Mutating a nanobody against a LytTr DNA-binding domain-containing protein

The target, a LytTr DNA-binding domain-containing protein from Sphingobacteriaceae: MKIRKDMNALIIAQEISESRNQETMRGTENHIFIRDTNVIRRLKLDDILFAEAMGDYVKLHTQEKLYAIHTKLKTVEERLPSCSFLRIHRSYIVALNKIDTFQGGSLQIGSRFLPVSDTYKKILNVRMNIL

The starting nanobody: QVQLVESGGGLVQTGDSLRLSCAASGRTSSIATLGWFRQAPGKERELVAAINRDGSGTYYADFAKGRFTISRDNAKNMLYLRMSSLKPEDTAVYYCAASKDLVITLKAGEYDYWGQGTQVTVSS

The predicted pose of the binder on its target:
């Protein structure tokens, strides 16, 4: 029963993922689908803290775990809604609503401080809506 | 594979300044982030300050802002912590730590290499 339900959910998730990829490029969805090894997995956009480039992979850091997906950071930047995510470094994209602090060229997400390249500092300041 | 050796600790009086040094040796090209942790008696290690090789970021704990300055000399593989206006609550063992990651983390368990520590004692 459970295995059969999981297979049906996977098939449905794959069909939803293909449709959602088009809509995600329009910025209307609250989730994406990723290829996590041999599983297509739904990932809520609100669970993503930041993306990190690692060779041929991008690590998606979430509150619960790390997902390594075989893609380029540029592709992730194009697929994530730009209203919610911003590239801050050649190797990093952050979720704007997860930023806790910014100081000394580093921005904080939880216990982690990510580097912000000089090229991106102006746009980050604008996007943070600093009073 | 990387060795870190601290120096410069000692006994000082409230209001004094002190400079800690950390010499890195071995396969230092793998180091992306250098930092100072401290551990006071009965407390957990806490990050004091950190700086990455990229030059794009630093971190200072709230208690260190305005009093402590972290710097590095990449040519000499040295990390420094200049501490001024020292207080008795700054009394702790100070550790040099290194990470292969550009992301600076507050979690001590996420640092790859550690020095032996140097004692700083600030008397009233």
């Amino acid at each position: 029963m459970k295995i059969r339900k999981d297979m049906n959910a996977l098939i449905i998730a794959q069909e939803i993922s293909e449709s959602r990829n088009q809509e995600t490029m329009r910025g209307t969805e609250n989730h994406i689908f990723i290829r996590d090894t041999n599983v297509i997995r739904r990932l809520k956009l609100d669970d993503i803290l930041f993306a990190e480039a690692m060779g041929d992979y991008v690590k998606l850091h979430t509150q619960e775990k790390l997902y390594a997906i075989h893609t380029k950071l540029k592709t992730v930047e194009e697929r994530l809604p730009s209203c919610s995510f911003l590239r801050i470094h050649r190797s990093y994209i952050v979720a704007l609503n997860k930023i806790d602090t910014f100081q000394g060229g580093s921005l904080q997400i939880g216990s982690r401080f990510l580097p912000v390249s000089d090229t991106y500092k102006k746009i980050l300041n604008v996007r943070m809506n600093i009073l | 594979q990387v060795q870190l050796v601290e120096s410069g600790g000692g006994l000082v009086q409230t209001g004094d300044s002190l400079r800690l040094s950390c010499a890195a040796s071995g396969r230092t090209s793998s180091i992306a982030t250098l930092g100072w942790f401290r551990q006071a008696p009965g407390k957990e290690r806490e990050l004091v300050a950190a700086i990455n090789r990229d030059g794009s970021g630093t971190y200072y704990a709230d208690f260190a802002k305005g009093r402590f300055t972290i710097s590095r000399d990449n040519a000499k593989n040295m990390l420094y912590l200049r501490m001024s206006s020292l207080k008795p609550e700054d009394t702790a063992v100070y550790y040099c730590a290194a990470s292969k990651d550009l992301v600076i983390t507050l979690k001590a368990g996420e640092y790859d290499y550690w020095g032996q520590g140097t004692q700083v004692t600030v008397s009233s």

Residues are numbered sequentially along each chain, not by an antibody scheme. The site lay mainly on the target's strands. In the nanobody's CDR3, I104 and L106 made backbone-to-backbone hydrogen bonds with target F113 and S111, while V103 rested against target Y92, R112 and L114. CDR2 reached target H89, G104, S106 and F113, and framework K65 hydrogen-bonded to target Q103. All structures and binding outcomes here were computed, not measured.

Design 1. The mutations were N to L at position 52 and D to N at position 54, both in CDR2. N52 had grazed target P115, and D54 had hydrogen-bonded to target H89. Predicted binding was far weaker, and the starting nanobody remained the running best. The mutant could not be placed reliably on the target, so its contacts were unknown, and neither mutation could be blamed alone.

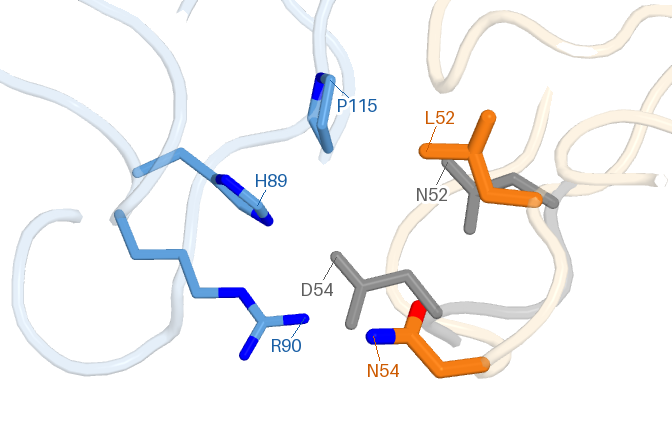
N to L at position 52 and D to N at position 54, with old side chains gray, new ones orange, and target H89, R90 and P115 blue. These views use one predicted model apiece and draw its polar contacts as dashes; the discussion ignores those that don't recur across predictions.

Design 2. The mutation was K to R at position 100, in CDR3, where the lysine had no lasting contact with the target. The design ranked about level with the running best and was not kept. Arginine found no steady partner either, consistent with exchanging one positive side chain for another outside the contact surface.

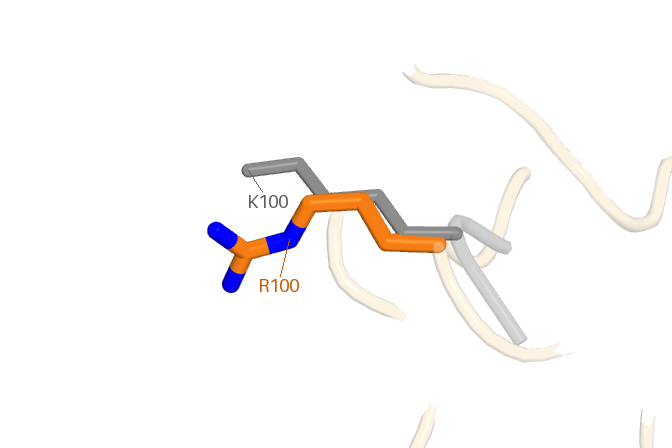
K to R at position 100, with no target residue near enough to draw.

Design 3. This design combined Y to H at position 59, in CDR2, with T to S at position 105, in CDR3. Y59 had leaned on target F113, and T105 had brushed target S111 and R112. Computed binding went up, and both mutations entered the running best. H59 and S105 made much the same contacts as their predecessors, while binder T58 lost a backbone hydrogen bond to target S106. These contacts did not explain the gain or show which mutation supplied it.

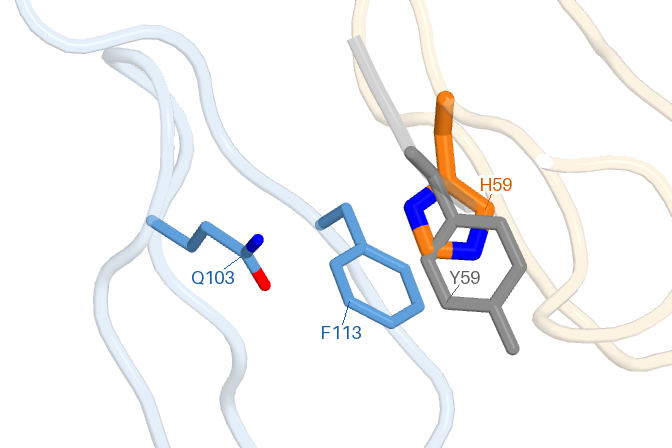
Y to H at position 59, beside target Q103 and F113.

Design 4. Next came V to Q at position 103 and S to K at position 105. V103 had nestled against target Y92, R112 and L114, whereas S105 had only skimmed target S111 and R112. The pair ranked far worse than the running best and was dropped. No dependable bound arrangement emerged. A polar glutamine may have suited valine's largely nonpolar surroundings poorly, or lysine may have been repelled by target R112.

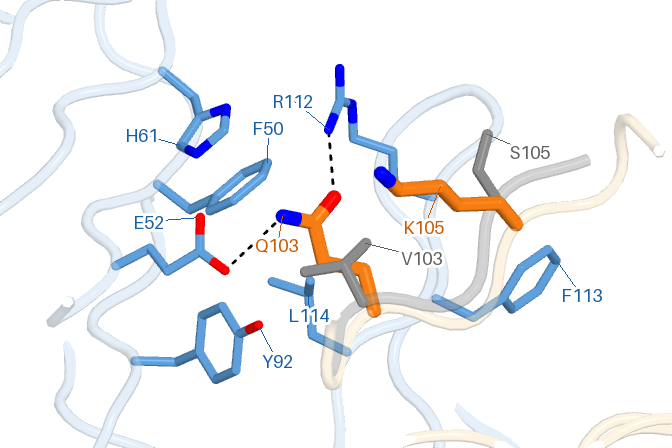
V to Q at position 103 and S to K at position 105, among target residues including F50, Y92, R112 and L114.

Design 5. The mutation was L to K at position 106. Besides its backbone bond to target S111, leucine had lain against both that serine and target F113. The design underperformed in silico, so leucine stayed. Lysine preserved those contacts, and binder I104 gained packing against target F113. The likely cost was chemical, since a charged side chain may cover an aromatic surface less favorably than leucine.

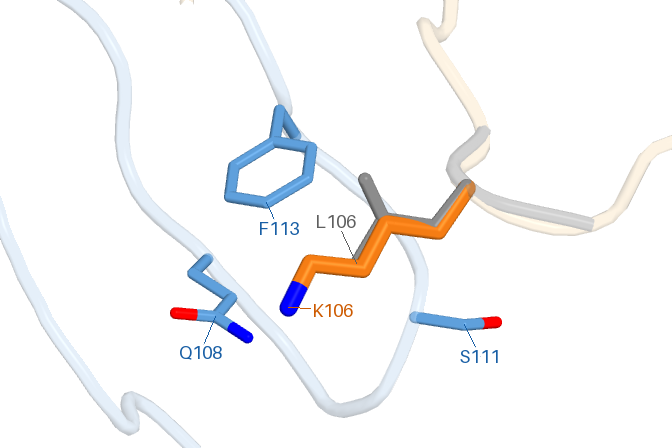
L to K at position 106, with target Q108, S111 and F113.

Design 6. The mutation was again K to R at position 100, now alongside H59 and S105. The lysine still had no steady target partner. This time predicted binding was stronger, and R100 joined the running best. Arginine itself made no lasting contact, but binder D101 and L102 settled against target E52 and P115, respectively, while binder V103 lost contact with target L114. This suggested an indirect effect on the seating of CDR3, perhaps dependent on the surrounding sequence, given the neutral result in design 2.

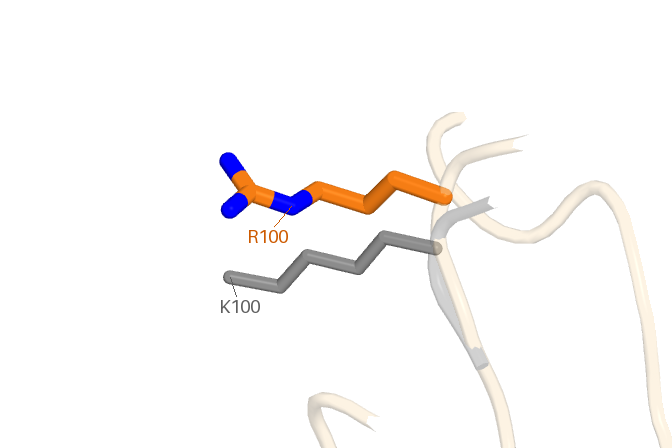
K to R at position 100, without any target residue in drawing range.

Design 7. This design paired R to Q at position 100 with L to K at position 106. R100 had lacked a stable contact, while L106 had touched target S111 and F113. Computed binding went down sharply, and neither mutation was kept. Q100 found no partner, and K106 retained its backbone bond and F113 contact but no longer packed against S111. The neighboring contact changes of design 6 were reversed. K106 had already been unfavorable alone, and losing arginine may have added to the cost.

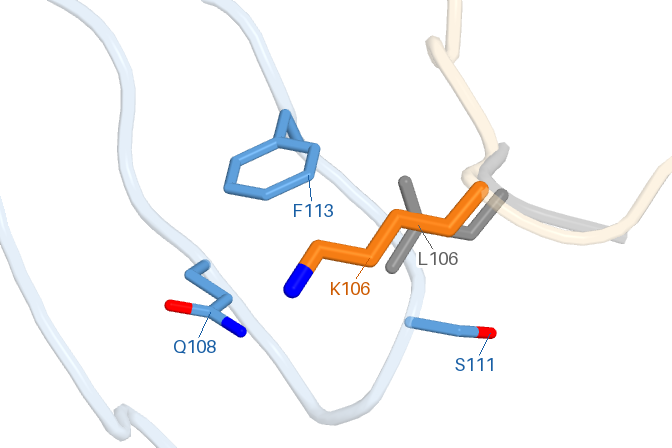
L to K at position 106, near target Q108, S111 and F113.

Design 8. The mutation was D to S at position 101, in CDR3. The aspartate had pressed against target E52, another negatively charged residue. Predicted binding was far stronger, and this design became the running best. S101 hydrogen-bonded to target E52 and Y92, and binder V103 regained its contact with target L114. Serine probably helped both by removing charge repulsion and by offering a small hydroxyl group that could donate a hydrogen bond to the glutamate.

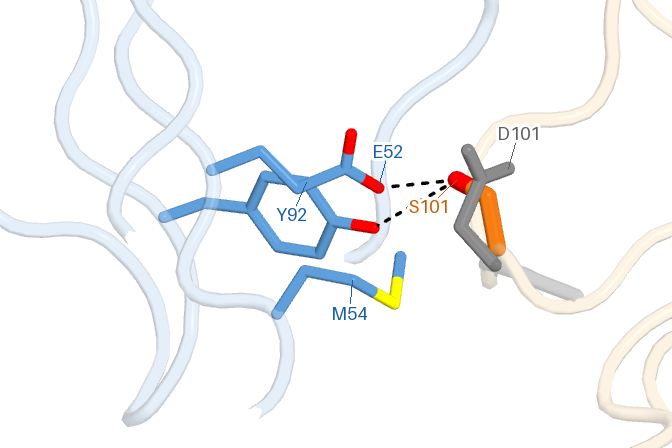
D to S at position 101, with target E52, M54 and Y92.

Design 9. Next was R to M at position 100, where arginine now lightly touched target M54. Computed binding was essentially unchanged, and R100 stayed. Methionine made the same faint contact, suggesting that a positive charge was not required here, at least with S101 present.

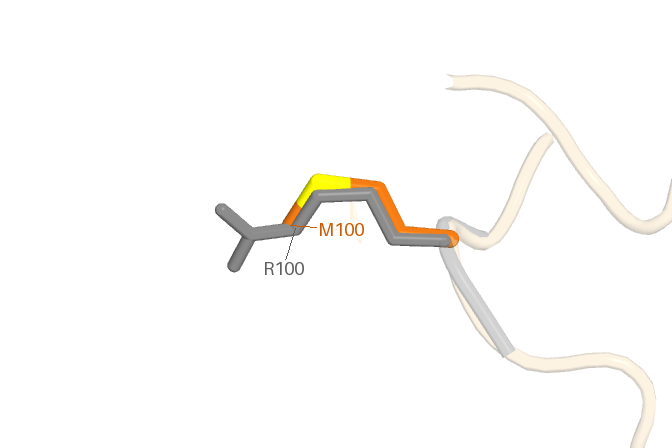
R to M at position 100, with no target residue close enough to show.

Design 10. The mutation was I to V at position 104, whose backbone had been hydrogen-bonded to that of target F113. The design ranked about the same as the running best, which kept isoleucine. Valine preserved the bond. Both side chains are beta-branched and suit an extended backbone, which probably mattered more here than isoleucine's extra carbon.

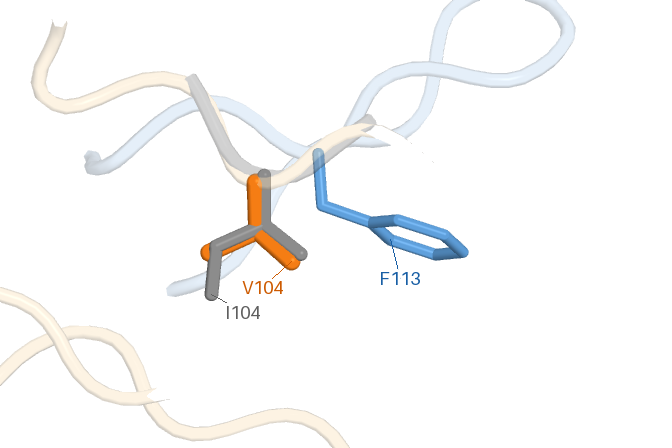
I to V at position 104, beside target F113.

Design 11. This design combined L to E at position 102 with L to Y at position 106. L102 had rested on target Y92 and P115, with a backbone hydrogen bond to Y92, and L106 had met target S111 and F113. It underperformed in silico by a wide margin, so both leucines stayed. E102 kept the Y92 interactions but lost P115, whereas Y106 retained leucine's contacts. Placing a charge against tyrosine and proline rings was a plausible cause, although the bulkier residue at 106 could also have contributed.

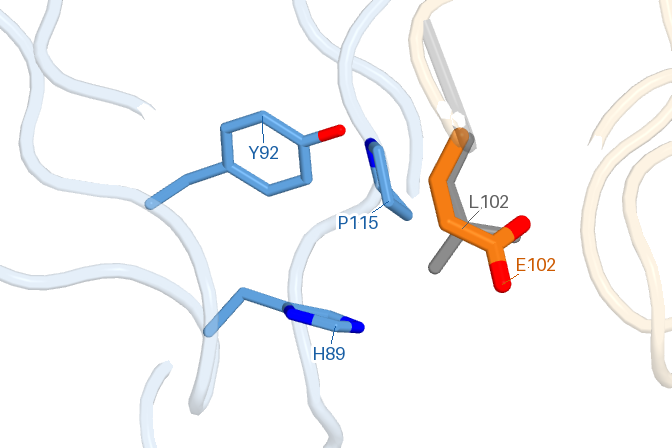
L to E at position 102, with target H89, Y92 and P115.

Design 12. The mutation was S to K at position 56, in CDR2, where serine had just reached target P115. Predicted binding hardly moved, and the running best stood. Lysine made no persistent target contact, so this peripheral position apparently contributed little with either residue.

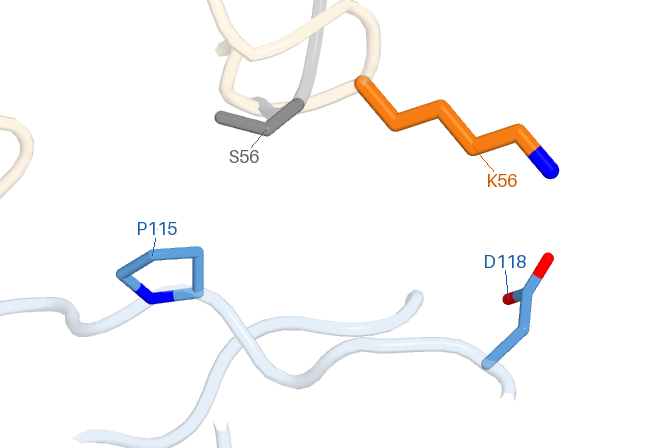
S to K at position 56, near target P115 and D118.

Design 13. Next came L to G at position 106, where leucine had lain against target S111 and F113. The design ranked worse and was set aside. Glycine kept the backbone bond to S111 but lost the packing against both residues, and binder K107 also lost its S111 contact. The backbone bond alone seemed insufficient to replace leucine's contribution, and glycine may also have loosened the loop.

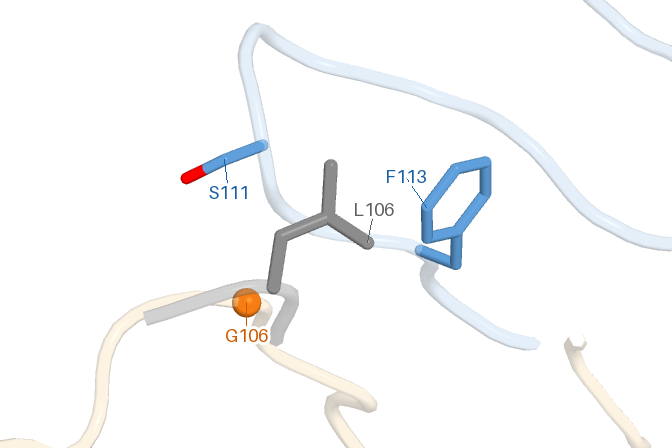
L to G at position 106, with target S111 and F113.

Design 14. The mutations were V to Y at position 103 and S to Q at position 105. V103 had by now sat among target F50, Y92, R112 and L114, with a backbone hydrogen bond to Y92, while S105 had grazed target S111 and R112. Computed binding went down, leaving the running best in place. Y103 kept valine's contacts and also reached target E52 and H61, and Q105 hydrogen-bonded to target S111. However, binder S101 lost its bond to target Y92, and binder R100 approached the similarly charged target K59. The larger residues may have gained their contacts by displacing the rest of the loop.

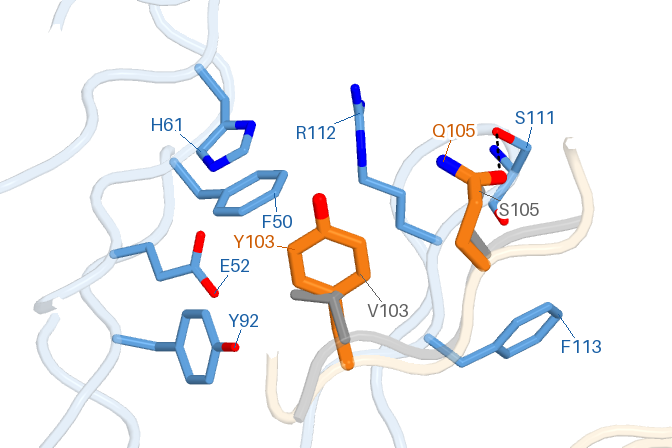
V to Y at position 103 and S to Q at position 105, among target residues including F50, E52, H61, Y92 and S111.

Design 15. This design paired V to I at position 103 with K to G at position 107. V103 had contacted target F50, Y92, R112 and L114, and K107 had leaned on target S111. Predicted binding was weaker, and neither mutation was carried forward. I103 kept the same neighbors but lost the backbone bond to Y92, while G107 had no steady contact. These losses apparently outweighed new contacts from binder D54 to target H89 and binder E110 to target R112, though the effects of the mutations could not be separated.

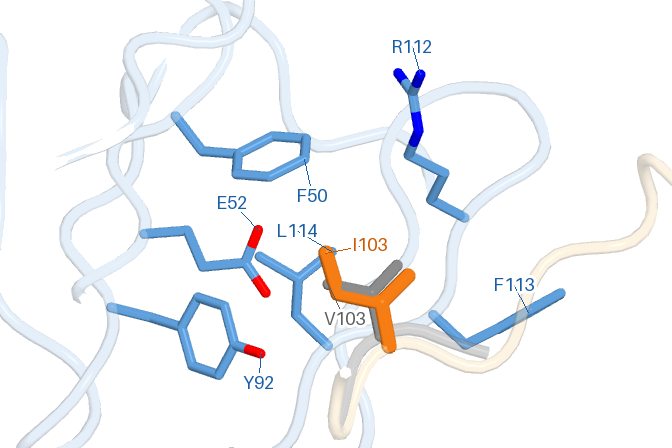
V to I at position 103, with target F50, E52, Y92, R112, F113 and L114.

The best overall was design 8: QVQLVESGGGLVQTGDSLRLSCAASGRTSSIATLGWFRQAPGKERELVAAINRDGSGTHYADFAKGRFTISRDNAKNMLYLRMSSLKPEDTAVYYCAASRSLVISLKAGEYDYWGQGTQVTVSS

It carried Y to H at position 59, K to R at position 100, D to S at position 101 and T to S at position 105. It ranked far better than the starting nanobody, and its interface was predicted with confidence.

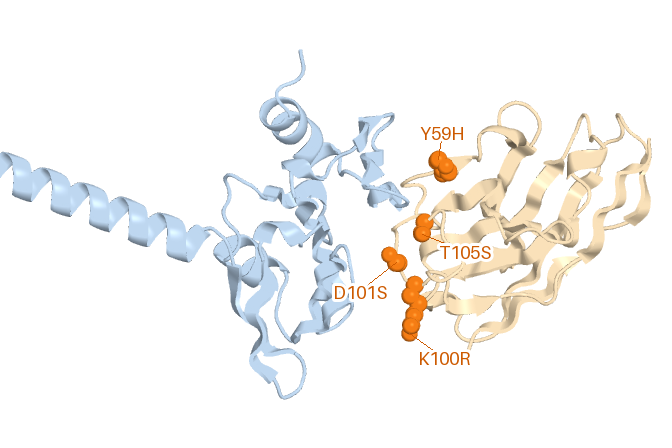
The whole final complex, with the target pale blue, the binder pale orange and side chains that differ from the start as orange spheres.

The predictions favored a binder whose CDR3 carried the interface, with the backbone at positions 104 and 106 bonded to that of target F113 and S111. Position 101 was best served by a small, neutral hydrogen-bonding residue facing target E52 and Y92. Leucine at 102 covered target Y92 and P115, and compact valine at 103 fitted among target F50, Y92, R112 and L114, although both were only ever replaced alongside another mutation. Position 104 accepted isoleucine or valine, while 106 favored leucine over lysine or glycine. Around this core, binder H59 lay against target F113, binder K107 touched target S111, and binder E110 formed a salt bridge with target R112. Arginine and methionine served about equally at 100. The predictions argued most directly against a negative charge at 101 and against lysine or glycine at 106. More tentatively, they discouraged a charge at 102 and anything polar or larger than valine at 103.